Researcher: The target is an autophagy-related protein from Stentor coeruleus. Its site spans helices, strands and loops, mixing hydrophobic side chains with charged ones, especially lysines.

Target sequence: MWKFKEDHTLDERKKEVGKIARFWPDKIPMVLEKFKNSRLDNIPKAKLLCPRTYSFFQFISCLRTKLKLDSKQALYVFANEKQLVTGDKSILELYEECKDEDGFLYLKYCEHETLGCNYNLSSE

Starting nanobody, numbered sequentially: EVKLVESGGGLVQPGGSLRLSCAASGSISSLNAVGWYRQTPGKQRDLVADITSFFGPNYGDSVKGRFTISRDNTKNTVYLQMNSLKPEDTAVYYCYGALDADNQYWGQGTQVTVSS

This is the structural model for those sequences.
Amino acid sequence: MWKFKEDHTLDERKKEVGKIARFWPDKIPMVLEKFKNSRLDNIPKAKLLCPRTYSFFQFISCLRTKLKLDSKQALYVFANEKQLVTGDKSILELYEECKDEDGFLYLKYCEHETLGCNYNLSSE
Amino acid sequence: EVKLVESGGGLVQPGGSLRLSCAASGSISSLNAVGWYRQTPGKQRDLVADITSFFGPNYGDSVKGRFTISRDNTKNTVYLQMNSLKPEDTAVYYCYGALDADNQYWGQGTQVTVSS
């Protein structure tokens, strides 16, 4: 689940997306949170404004830098807690496919490729 | 509250360079975006470049490859290095900072004129 959705009503979230669209038409409104069971660091702010021209690769590069990860440390990102994001998809394409009803793109990250970052403690 | 003051504008020949500075009265590290817009008479302000809190620099298409935005959080200053200037770059350049969509701060602007 999303702490951002717990802290803000649907109407509040929709209103915020509307304001962002008017002032920053060149940005994608995004909520980025860590999976609860991940040992990676939290980011300071969950609400982000991603340039519309970013690729997913560019987004991952920024996130790795913010988390201070080196090339050997794994990082996976899931849209809506369901879909592992892979390939050379643009952030705009991902937004159009996966945006929430409130207008935000919701992403979660962890160090495990399995859905939910809680695959199986005895086998992982 | 953040107050922004631009400097470094002026007259320059085509192909020349200028460096704009924007000094902030408060911490720019707390802002979600800092950057530069420009405006010519009778037109809307256009994004030149900005830096958001999470992502690196972003540029308008007409300046990409020629302009470089940077910031120094310890000096609370945002810079715009403008190279290979063209007459169409002539405008008033405004520094801006934003906490969110409702809370934006703007400088008073500095004139850049590119003319032979």

Modeller: Every structure here is computed, and every effect comes from comparing predicted interfaces, not from measurement. Substituted residues belong to the binder, and their contact partners to the target.

Researcher: What about alanine in place of CDR3's Asp102, which packs against Lys19 and forms a salt bridge with it?

Modeller: Predicted binding is weaker. Alanine only grazes Lys19, so losing the packing, the charge pair or both probably hurts.

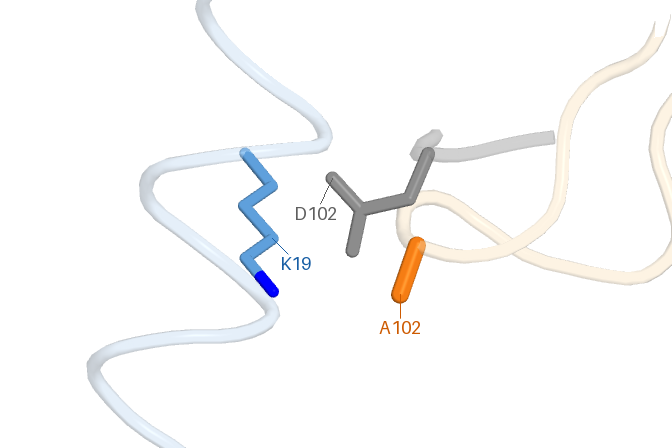
Alanine in place of Asp102 near Lys19, with the old side chain gray, the new orange and target residues blue. In every panel, a dashed line is a polar contact in that particular model; the discussion ignores those that don't recur across predictions.

Researcher: And tyrosine there, with aspartate in place of CDR1's Asn32, which hydrogen-bonds to Lys45?

Modeller: This candidate also has weaker predicted binding. Asp32 gains a salt bridge to Lys45, but Tyr102 only brushes Glu16 and Lys19, which may cost more.

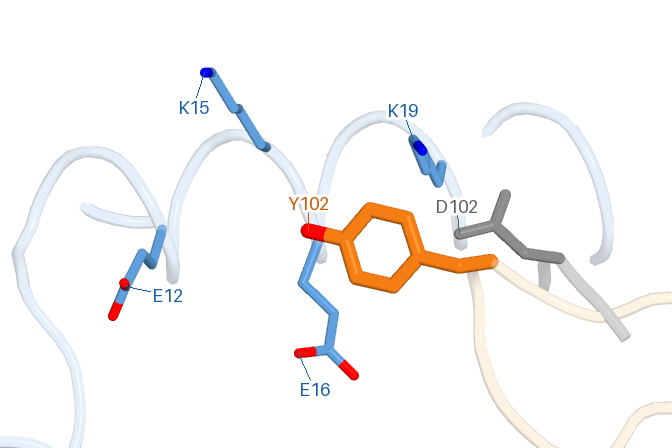
Tyrosine in place of Asp102, with Glu16 and Lys19.

Researcher: Suppose aspartate in place of Asn32 comes with valine in place of CDR3's Gln104, which rests on Phe23?

Modeller: Predicted binding is stronger, making this the working design. Asp32 pairs with Lys45, valine offers Phe23 a nonpolar surface, and binder Tyr96 gains a hydrogen bond to Trp24. Either substitution could be responsible.

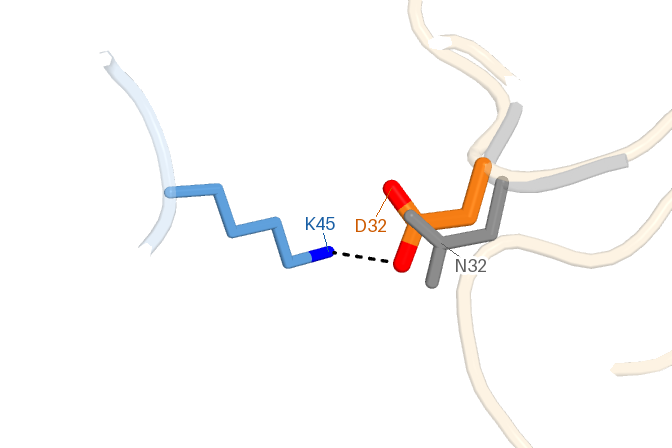
Aspartate in place of Asn32, with Lys45.

Researcher: Glycine in place of Ala33 and valine in place of Tyr96? The alanine packs on Trp24; the tyrosine hydrogen-bonds to it and touches Phe23.

Modeller: The pair weakens predicted binding. Gly33 has no stable contact, and Val96 touches Trp24 without the hydrogen bond or Phe23. Smaller residues probably cover this aromatic patch poorly.

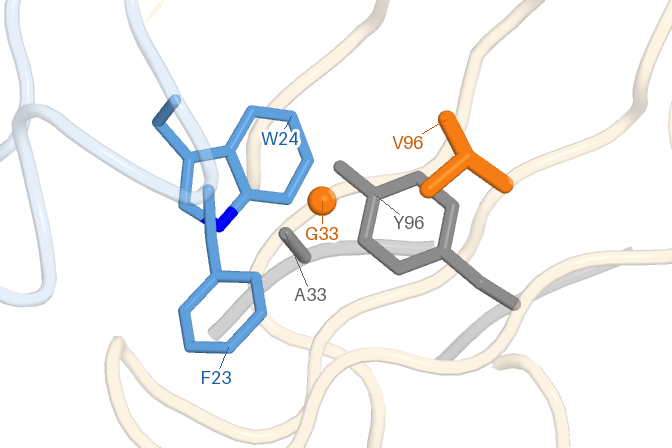
Valine in place of Tyr96 and glycine in place of Ala33, with Phe23 and Trp24.

Researcher: Phenylalanine in place of CDR3's Leu99, which just grazes Lys45?

Modeller: Predicted binding is essentially unchanged, so leucine stays. The ring also scarcely reaches Lys45, apparently finding little to pack against.

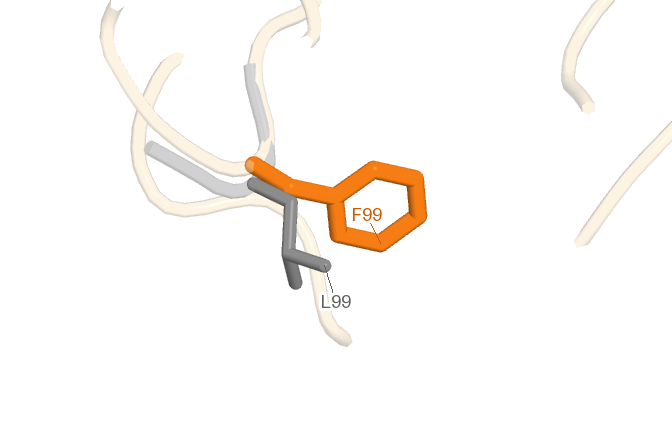
Phenylalanine in place of Leu99, with no target residue close enough to draw.

Researcher: Tryptophan in place of CDR2's Phe54, with leucine in place of Ala98? Phe54 nestles among Ile43, Leu48, Cys62, Leu63 and Lys66, while Ala98 meets Trp24.

Modeller: Much weaker predicted binding results. Trp54 additionally reaches Leu32 and Leu98 still meets Trp24, but binder Tyr96 loses Phe23 and Trp24. The added bulk may shift the nanobody.

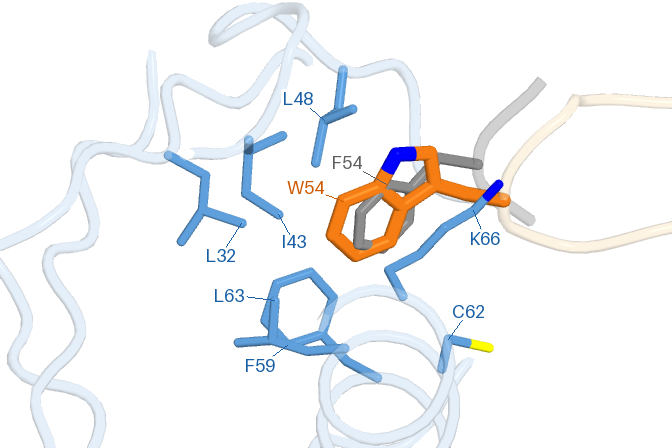
Tryptophan in place of Phe54, with Leu32, Leu48 and Leu63.

Researcher: Phenylalanine in place of CDR2's Asp50, which forms a salt bridge with Lys27 but lies near the like-charged Asp26?

Modeller: Predicted binding is far weaker, and the complex cannot be modelled reliably. The salt bridge presumably outweighs the repulsion.

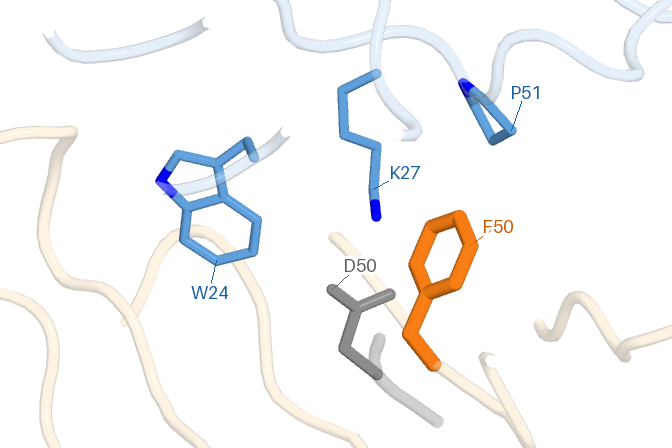
Phenylalanine in place of Asp50, with Trp24, Lys27 and Pro51.

Researcher: Isoleucine in place of Asn58, plus asparagine in place of Asp100? Asn58 hydrogen-bonds to Asp26 and touches Pro51; Asp100 skims Trp24.

Modeller: There is little change in predicted binding, and neither is kept. Ile58 retains Pro51 without the hydrogen bond, Asn100 stays peripheral, and binder Asp32 gains a salt bridge to Lys47. These changes may offset each other.

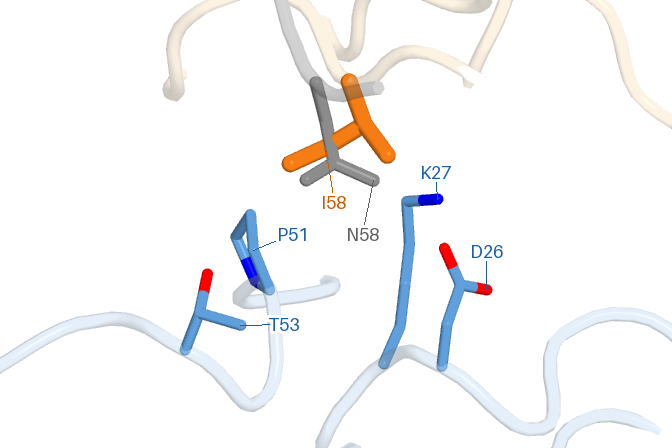
Isoleucine in place of Asn58, with Asp26 and Pro51.

Researcher: What about methionine in place of Phe54, in its hydrophobic pocket, and isoleucine in place of Leu99, beside Lys45?

Modeller: This candidate is predicted to bind more strongly and becomes the working design. Met54 trades Ile43 and Leu48 for Phe59, while Ile99 still grazes Lys45. Binder Ser53 now packs on Leu48 and hydrogen-bonds to Leu49's backbone. CDR2 may sit better, though neither substitution alone can be credited.

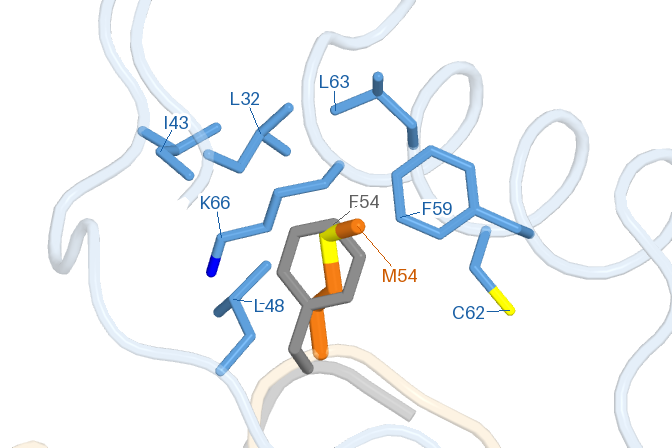
Methionine in place of Phe54, with Phe59, Cys62, Leu63 and Lys66.

Researcher: Aspartate in place of that Ser53, with glutamine in place of Leu31, which has no lasting contact?

Modeller: Predicted binding holds level, so both are dropped. Asp53 preserves serine's contacts and adds a salt bridge to Lys45, which Gln31 brushes. Binder Asp32 already pairs with that lysine, perhaps leaving little to gain.

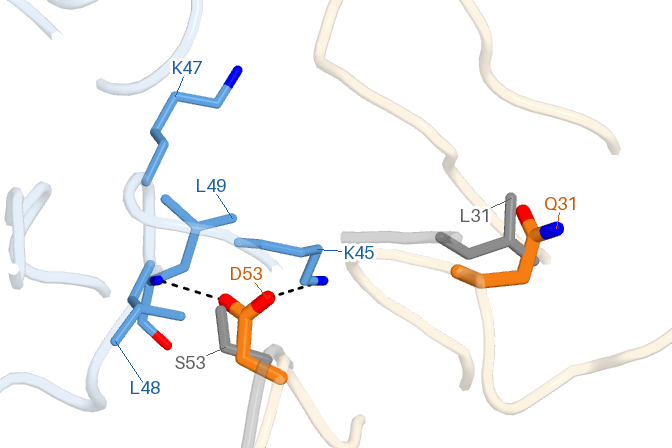
Aspartate in place of Ser53 and glutamine in place of Leu31, with Lys45, Leu48 and Leu49.

Researcher: Tryptophan in place of Asp100, which skims Trp24 and Lys47, and leucine in place of Val104, against Phe23?

Modeller: Predicted binding becomes much weaker. Leu104 keeps Phe23, and Trp100 hydrogen-bonds to Glu16 and packs widely, including on Ile20, Leu48 and Leu49. However, binder Ser53 loses its contacts, suggesting that the new bulk displaces CDR2.

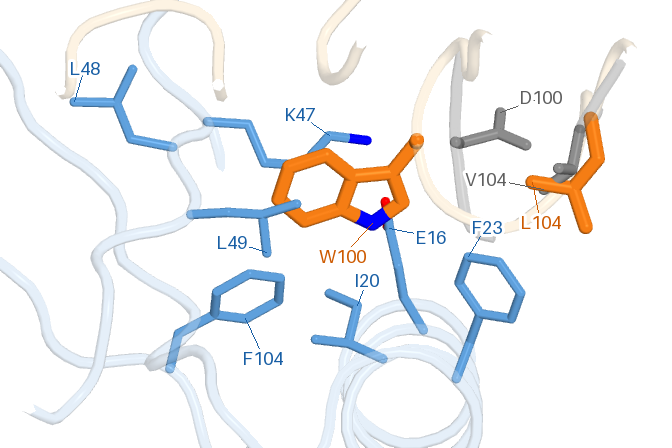
Tryptophan in place of Asp100 and leucine in place of Val104, with Glu16, Ile20, Phe23 and Leu49.

Researcher: Valine in place of CDR2's Thr52, which packs on Lys27 and Leu49 and hydrogen-bonds to Leu49's backbone?

Modeller: Stronger predicted binding makes this the working design. Valine gives up the hydrogen bond but keeps the packing. Leucine and the lysine's carbon chain probably favor a methyl over a hydroxyl.

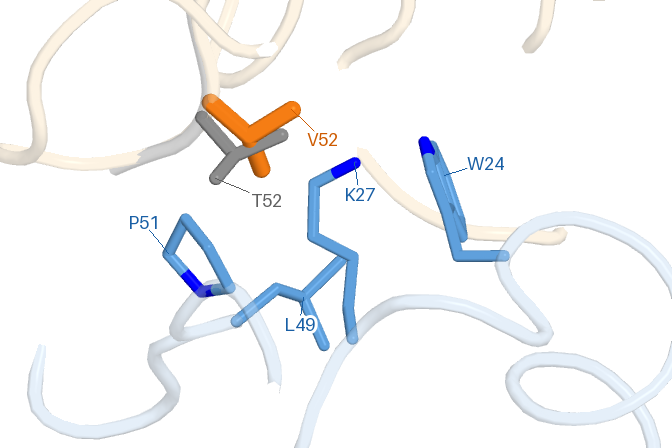
Valine in place of Thr52, with Lys27 and Leu49.

Researcher: Proline in place of Asp102, which pairs with Lys19 but sits near Glu16?

Modeller: Predicted binding is about the same, and aspartate stays. Proline loses both the salt bridge and the repulsion. Unlike alanine or tyrosine, it still packs on Lys19, which may be what counts.

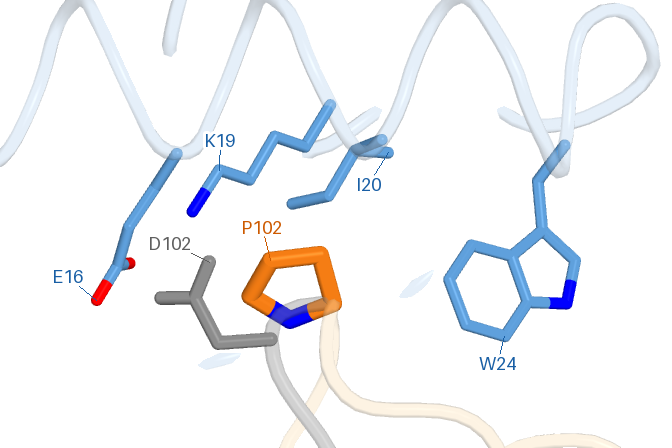
Proline in place of Asp102, with Glu16 and Lys19, the old binder overlaid on the new pose.

Researcher: Tyrosine in place of CDR2's Phe55, and tryptophan in place of Tyr96? Phe55 lies against Leu48 through Pro51, Tyr54, Phe59 and Cys62; Tyr96 holds Phe23 and Trp24.

Modeller: The candidate has far weaker predicted binding and no dependable pose. A buried hydroxyl or an oversized ring could each be at fault.

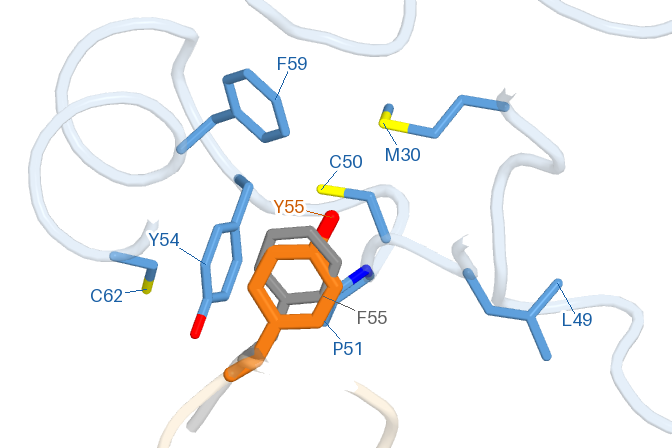
Tyrosine in place of Phe55, with Leu49, Pro51, Tyr54 and Phe59.

Researcher: Glycine in place of Ser53, which contacts Leu48 and Leu49's backbone?

Modeller: That weakens predicted binding. Glycine makes no stable contact, and binder Met54 loses the Leu48 contact it has in the working design. A side chain here probably steadies the loop.

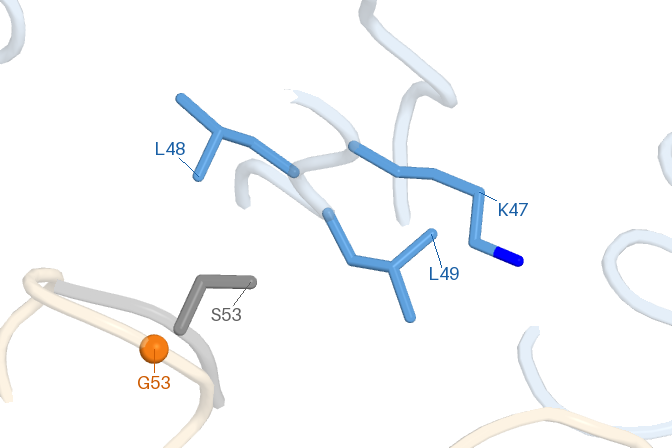
Glycine in place of Ser53, with Leu48 and Leu49.

Researcher: Proline in place of Asp50, Lys27's partner?

Modeller: Predicted binding is much weaker, with no trustworthy pose. Proline removes the charge, as phenylalanine does, and may also distort the backbone.

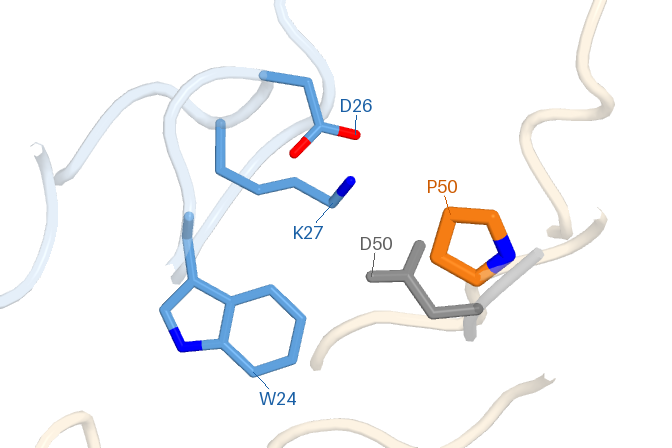
Proline in place of Asp50, with Asp26 and Lys27.

Researcher: Threonine in place of CDR2's Asn58, which hydrogen-bonds to Asp26?

Modeller: Predicted binding is stronger, so threonine joins the working design. It only lightly touches Asp26, Lys27 and Pro51, and the contacts do not explain the gain.

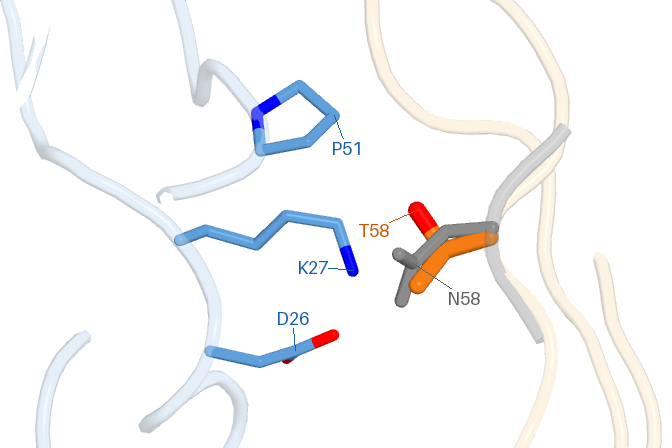
Threonine in place of Asn58, with Asp26, Lys27 and Pro51.

Researcher: Phenylalanine back in place of Met54, which packs on Leu48, Phe59, Cys62, Leu63 and Lys66?

Modeller: It makes little difference to predicted binding, and methionine remains. Phenylalanine keeps those contacts except Phe59, so the pocket seems to accept either.

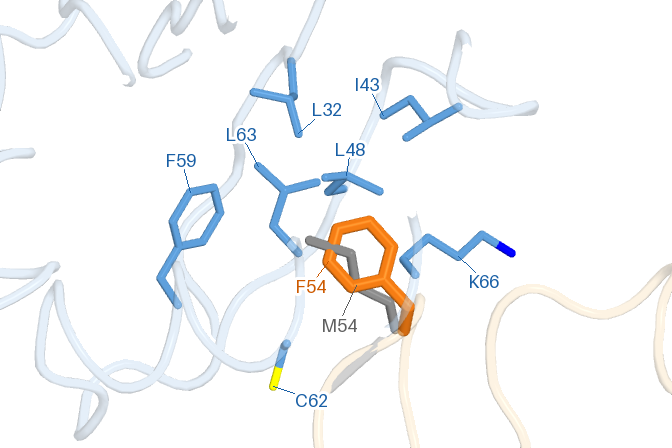
Phenylalanine in place of Met54, with Leu48, Phe59 and Leu63.

Researcher: Leucine in place of Asp50 and tyrosine in place of Asp102, the partners of Lys27 and Lys19?

Modeller: Far weaker binding is predicted. Leu50 touches Trp24, Tyr102 moves to Glu12, and binder Tyr96 loses its hydrogen bond. Losing both salt bridges probably unsettles the pose.

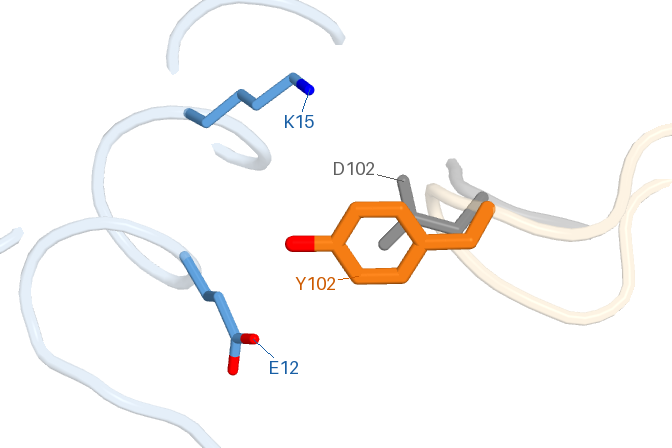
Tyrosine in place of Asp102, with Glu12 and Lys15, the old binder overlaid on the new pose.

Researcher: Which design is best overall?

Modeller: The one carrying Asp32, Val52, Met54, Thr58, Ile99 and Val104. Its modelled interface is confident, and its predicted binding far stronger than at the start.

Final sequence: EVKLVESGGGLVQPGGSLRLSCAASGSISSLDAVGWYRQTPGKQRDLVADIVSMFGPTYGDSVKGRFTISRDNTKNTVYLQMNSLKPEDTAVYYCYGAIDADNVYWGQGTQVTVSS

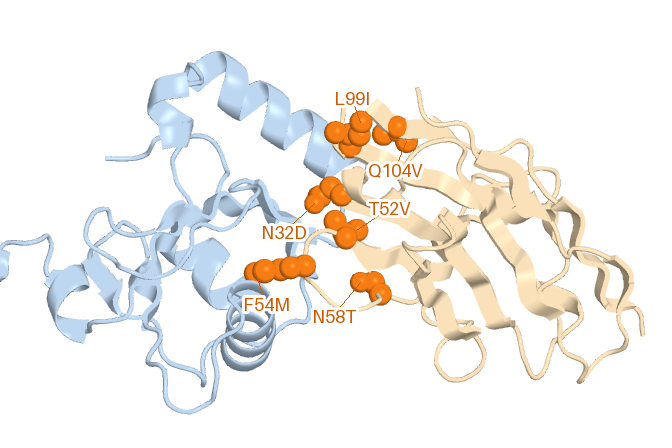
The whole final complex, target pale blue and binder pale orange, with changed side chains as orange spheres.

Researcher: What does this target want from a binder?

Modeller: The predictions favor a hydrophobic CDR2: valine at 52, methionine or phenylalanine at 54, and phenylalanine at 55, covering the target surface around Leu48, Leu49 and Phe59. Position 53 needs a side chain that can reach Leu49's backbone, and threonine suits 58. Binder Ala33, Tyr96, Ala98, Val104 and framework Trp106 cover the target's Phe23 and Trp24.

They also favor keeping binder Asp50 opposite Lys27, with Asp32 facing Lys45 and aspartate or proline at 102 against Lys19. They disfavor uncharged residues at 50 and glycine at 53. Candidates with tryptophan at 54, 96 or 100 all fare much worse, though always alongside another substitution, so be wary of bulk that adds contacts while disturbing existing ones.